The target is the flagellar secretion chaperone FliS from Clostridia bacterium.

Target sequence: MRGRERDGVYQGAYGRAYQTYQQNQVQTAGPEKLVTMLYDGAIRFLTQGETACRQKKVEETHRLLLKAQSILAELMSNVNRETGDIGESLFLLYDYLYRRSVEANLKKDPEIIVEVKELIKELRDTWVEAVDRENGSAEARSAK

Starting binder: MSRRERSARERRLARTPEGIRLAVREFRRRLLDGEDAEDAREALSAESAEELAEFAREMLGIR

Every structure and every effect on binding described here comes from computational prediction, not measurement.

Q: The binder's M59, on helix 4, rests against target F45, K67 and I71. What does M59W do?

A: The mutation is computed to be unfavorable. Tryptophan touches target K67 and S70 but loses F45 and I71, probably because its rigid rings cannot reach where flexible methionine does.

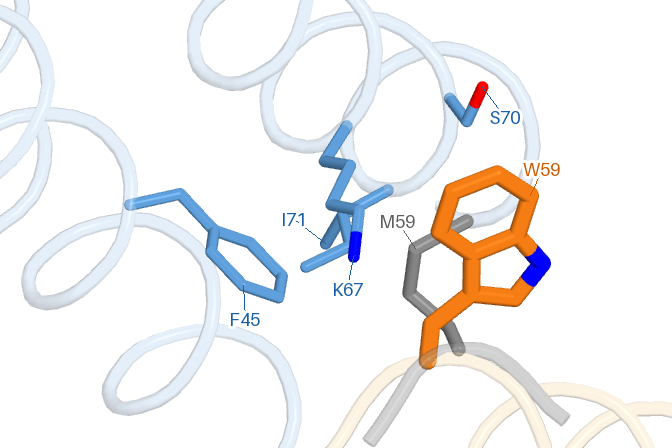
M59W near target F45, K67, S70 and I71, with the old side chain in gray, the new in orange and target residues in blue. The close-ups each come from a single predicted structure, whose polar contacts are dashed; the text counts only contacts that most of the models share.

Q: Binder D33 forms a salt bridge with target R133, while binder F55 lies across target L38, S70, I71 and E74. How does D33Y+F55V fare?

A: This candidate is computed to be unfavorable. Tyrosine meets R133 without pairing charges, and valine keeps only L38 and E74. Either loss could be responsible.

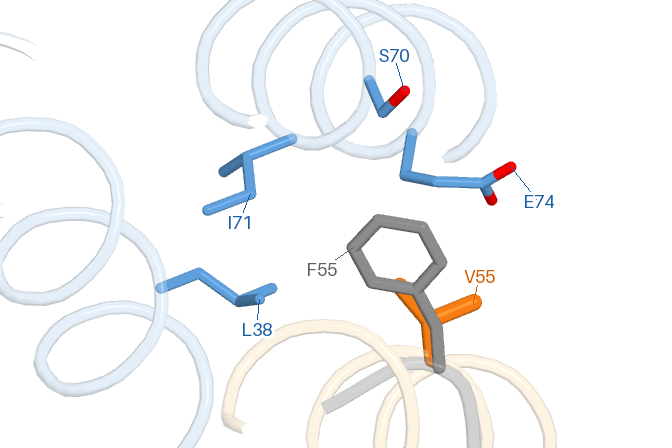
F55V beside target L38, S70, I71 and E74.

Q: What about A37E+M59Y? Binder A37, on helix 3, has no lasting target contact, and M59 touches target F45, K67 and I71.

A: The pair is computed to be unfavorable. Glutamate finds no partner, while tyrosine keeps methionine's neighbors and hydrogen-bonds to target S70. Contacts disappear elsewhere, including binder L60 with target M37, so accommodating the ring may carry a cost.

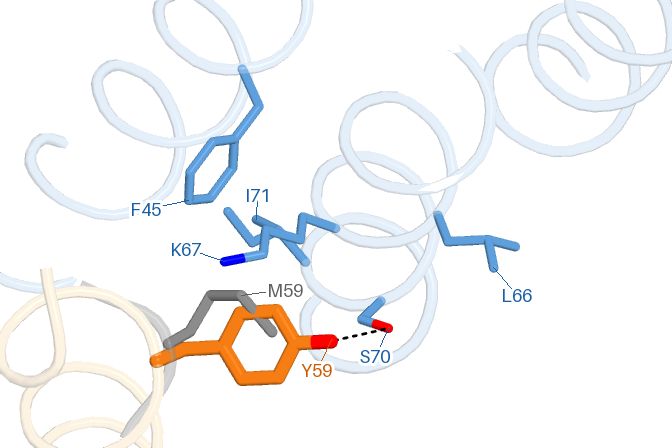
M59Y among target F45, L66, K67, S70 and I71.

Q: Binder P17 grazes target Y96, R100 and E115, and binder L44 sits against target Y39, L90 and W127. What follows from P17I+L44P?

A: It is computed to be strongly unfavorable, and no reliable bound arrangement emerges. Proline may disrupt helix 3 while removing a hydrophobic contact, though the mutation at 17 could share the blame.

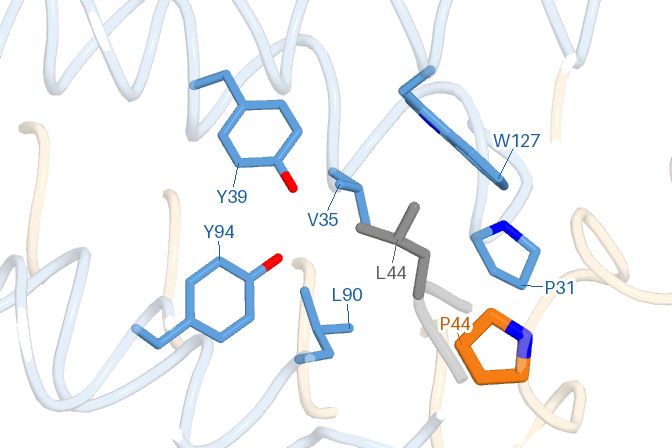
L44P overlaid on the earlier pose, near target Y39, L90 and W127.

Q: Binder R3 touches target D85, and binder R28 hydrogen-bonds to target T126. What happens with R3S+R28I?

A: Together they are computed to be highly unfavorable. The binder cannot be placed with confidence, so there are no new contacts to interpret. Removing positive charges near acidic parts of the target is one possible cause.

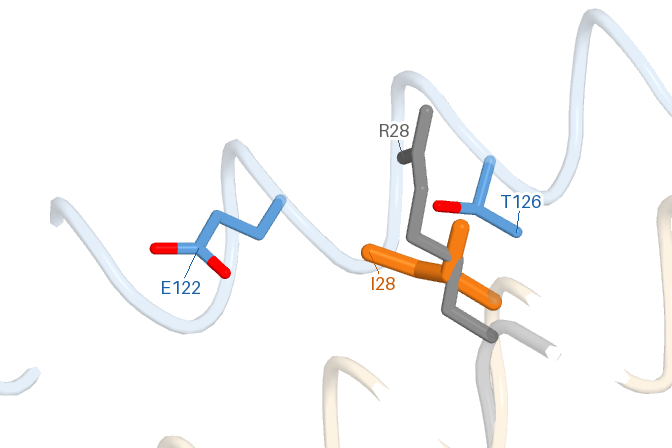
R28I with target E122 and T126.

Q: In the loop before helix 4, binder E47 touches target N80 and shares a backbone hydrogen bond with target N78. How does E47F compare?

A: It is computed to be strongly favorable and becomes the running best, replacing the starting design. The ring settles among target V35, L75, N78, V79, Y94 and W127. This largely hydrophobic pocket probably rewards an aromatic group, whereas a charged glutamate would be costly to bury there.

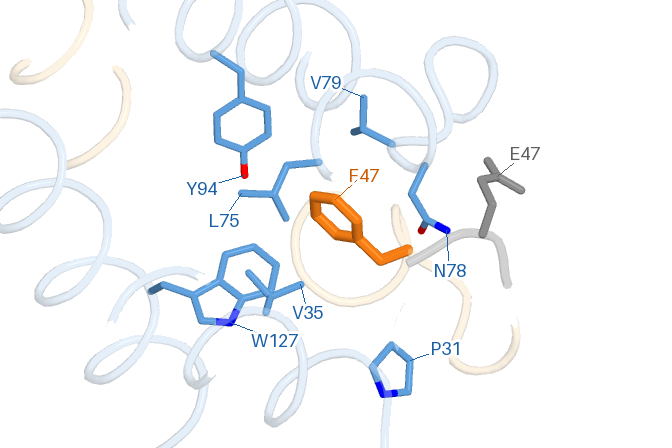
E47F among target V35, L75, N78, V79, Y94 and W127.

Q: On helix 4, binder L52 contacts target L34 and N78, and binder L60 contacts target M37. What does L52H+L60S change?

A: The effect is computed to be about neutral, and the running best stays. Histidine hydrogen-bonds to target E74, serine only brushes target R44, and the binder shifts. New contacts from binder F27 and L31 to target I86 may help offset the lost leucine packing.

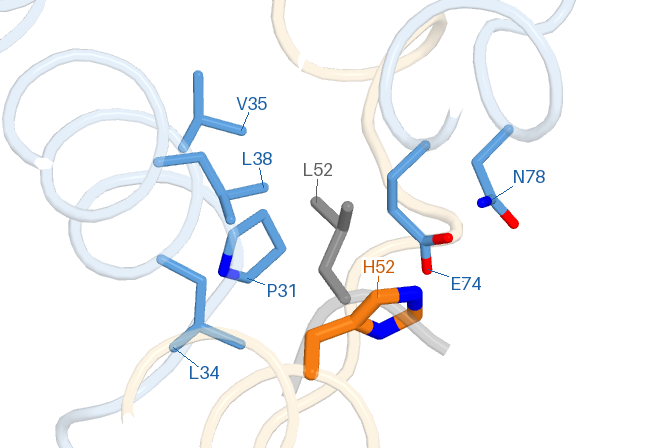
L52H near target L34, L38, E74 and N78.

Q: Binder F47 is surrounded by target V35, L75, N78, V79, Y94 and W127. What comes of F47M?

A: Methionine is computed to be unfavorable here. It keeps V35, L75 and N78 but misses the rest, suggesting that the pocket prefers a broad ring to a slim hydrophobic chain.

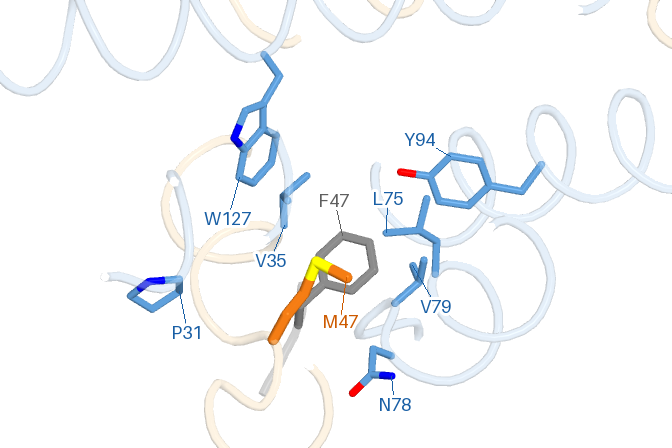
F47M with target V35, L75, N78, V79, Y94 and W127.

Q: Binder E5, on helix 1, makes no consistent contact with the target. What does E5S do?

A: It is computed to make little difference and is not kept. Serine also stays clear of the target, which likely explains the indifference.

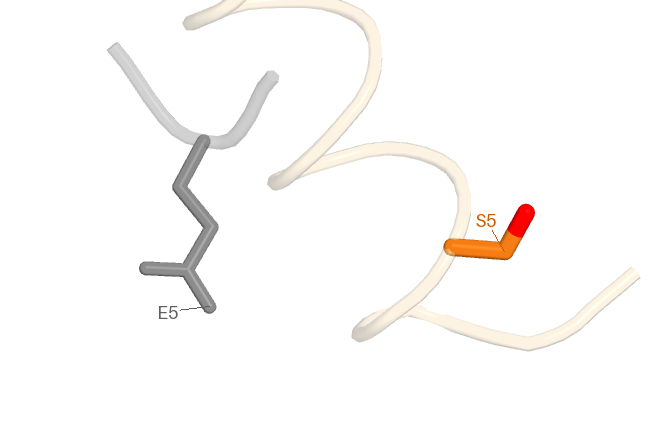
E5S with the earlier binder overlaid on the new pose and no target residue close enough to draw.

Q: At the start of helix 2, binder P17 just brushes target Y96. How does P17M perform?

A: The mutation is computed to be unfavorable. Methionine reaches target E115, but binder F47 loses touch with target L75. Proline may help set the start of the helix, though the local contacts offer no clear explanation.

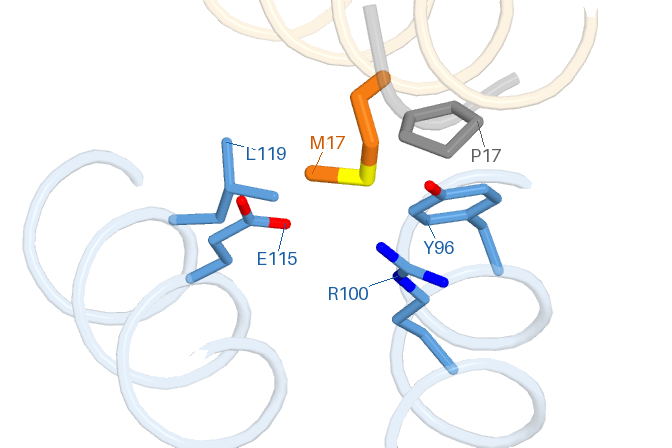
P17M near target Y96, R100, E115 and L119.

Q: Binder A49 leans on target P31, and binder I62, in the tail, on target Q22, Q23 and V26. What about A49G+I62L?

A: This combination is computed to be unfavorable. Glycine merely skims target L34, and leucine makes only glancing contact with target V26 and M37. Looser packing at both ends of helix 4 is a plausible cause.

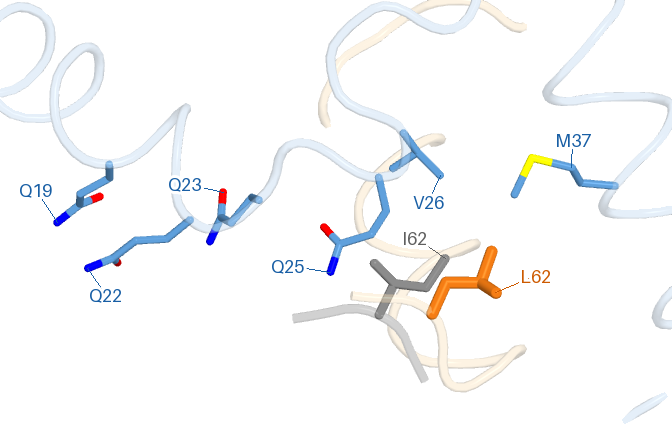
I62L beside target Q22, Q23, V26 and M37.

Q: Binder T16, in the loop before helix 2, lightly touches target Y96. What is the effect of T16Y?

A: Tyrosine is computed to be very unfavorable. It finds no stable target partner, and the contacts do not explain a penalty this large. Threonines often cap the start of a helix, so the cost may lie within the binder.

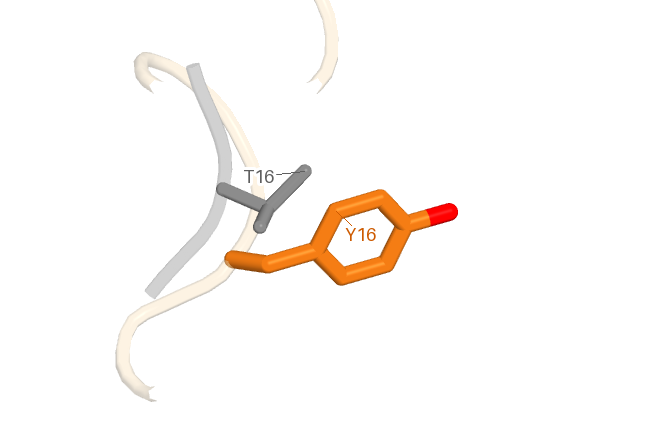
T16Y, with no target residue near enough to show.

Q: Binder L52 lies against target L34 and N78. Where does L52N lead?

A: The candidate is computed to be strongly unfavorable. Asparagine hydrogen-bonds to target E74 and N78 but leaves L34, apparently a poor trade. The earlier histidine candidate also left L34, and its larger side chain, shifted pose or accompanying mutation may have compensated.

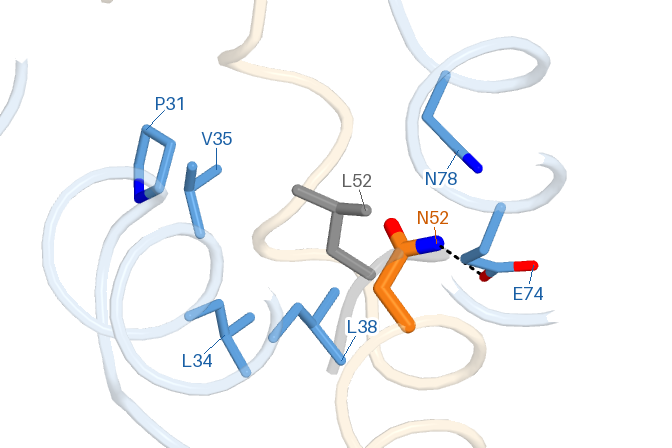
L52N among target L34, L38, E74 and N78.

Q: Next door, binder E51 makes faint contact with target E74 and N78. How does E51N turn out?

A: The swap is computed to be roughly neutral, leaving the running best unchanged. Asparagine grazes the same residues, so this position seems to contribute little.

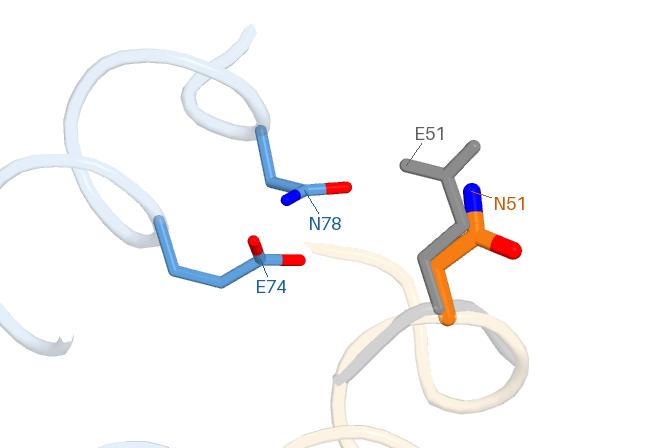
E51N beside target E74 and N78.

Q: Binder A23, on helix 2, scarcely reaches target L93, and binder A43, on helix 3, skims target I86 and W127. What does A23F+A43F do?

A: The pair is computed to be highly favorable and joins E47F in the running best. F23 covers target S89, L92 and L93, while F43 nestles among target I86, L90, T126, W127 and A130. Both rings probably bury hydrophobic surface that alanine could hardly reach, although this candidate cannot divide the credit.

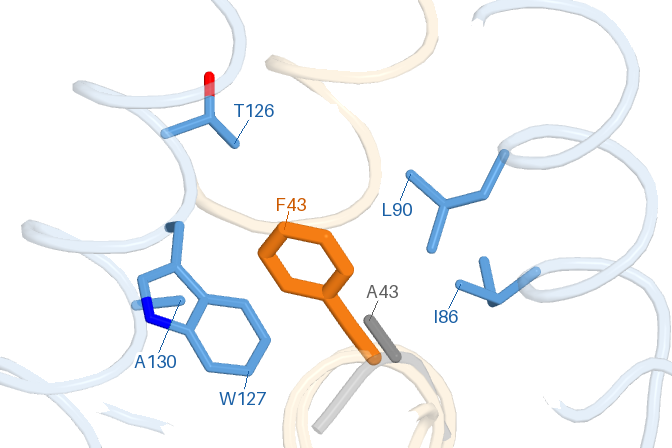
A43F among target I86, L90, T126, W127 and A130.

Q: Binder F27 contacts target I86, S89, L90, L93 and L123, and binder F47 now contacts target V35, L75, N78, V79 and Y94. What happens with F27V+F47M?

A: These mutations are computed to be very unfavorable. Valine retains only L93, and methionine loses Y94. Both likely leave hydrophobic space unfilled, and since F47M carried a predicted cost before, F27V cannot take all the blame.

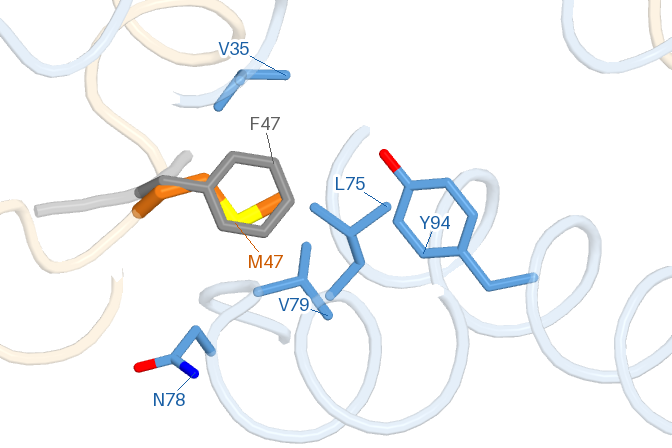
F47M near target V35, L75, N78, V79 and Y94.

Q: Binder F23 rests on target S89, L92 and L93. How does F23G fare?

A: Glycine is computed to be strongly unfavorable. It holds no target contact, which supports a role for the F23 ring itself. Glycine may also destabilize helix 2, adding to the penalty.

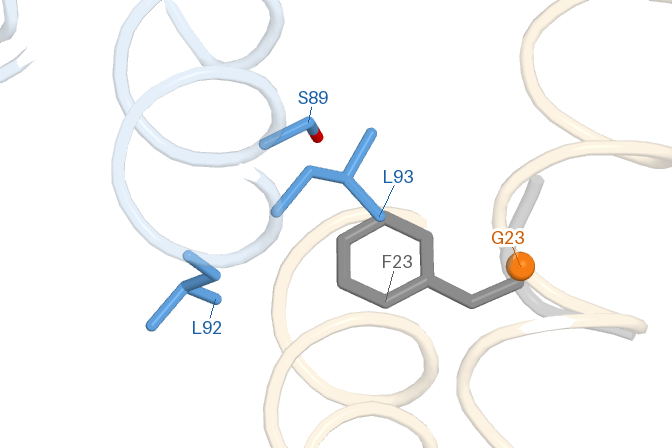
F23G with target S89, L92 and L93.

Q: In the loop before helix 4, binder A46 shares a backbone hydrogen bond with target N80. What does A46T bring?

A: Threonine is computed to be unfavorable. It keeps that bond and adds contact with target V79 and L90, so the contacts do not account for the result. Its branched side chain might strain the loop.

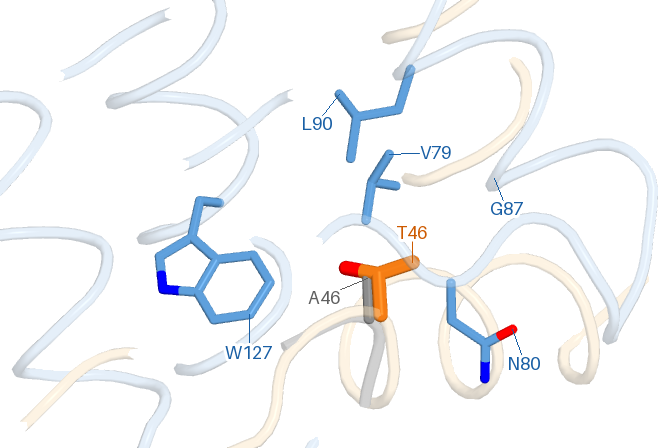
A46T near target V79, N80 and L90.

The best design overall carries A23F+A43F+E47F. It is computed to be far more favorable than the start, with a confidently predicted interface.

Final binder: MSRRERSARERRLARTPEGIRLFVREFRRRLLDGEDAEDAREFLSAFSAEELAEFAREMLGIR

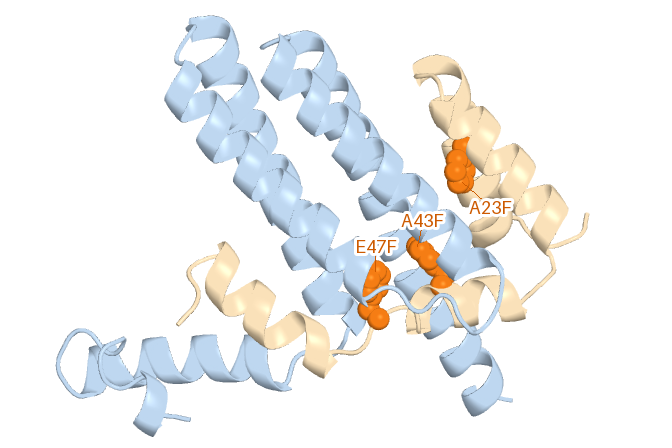
The final complex, with the target in pale blue, the binder in pale orange and the side chains of A23F, A43F and E47F as orange spheres.

For FliS, the predictions favor aromatic side chains on hydrophobic patches. Binder F47 suits the pocket around target V35, L75, V79 and Y94 better than glutamate or methionine does. Binder F23, F27 and F43 cover the surface running from target I86, L90 and L93 across to L123 and W127, though F27 and F43 were never tested alone.

Along helix 4, the modelled interface uses hydrophobic binder L52, F55 and M59 against target L34, L38, F45 and I71, with methionine preferred over tryptophan at 59. Polar contacts complete it: binder R6 and R30 pair with target D85, binder D33 pairs with target R133, and binder R28 hydrogen-bonds to target T126. Binder positions 5 and 51 tolerate the small polar replacements tried.

The predictions argue against shrinking the interface phenylalanines, placing asparagine at binder position 52, or enlarging binder T16, P17 and A46, which sit in or beside loops. Candidates that introduce glycine or proline into helices also fare poorly. Extra bulk looks most useful where it reaches uncovered hydrophobic surface, and a new contact or hydrogen bond alone does not ensure better predicted binding.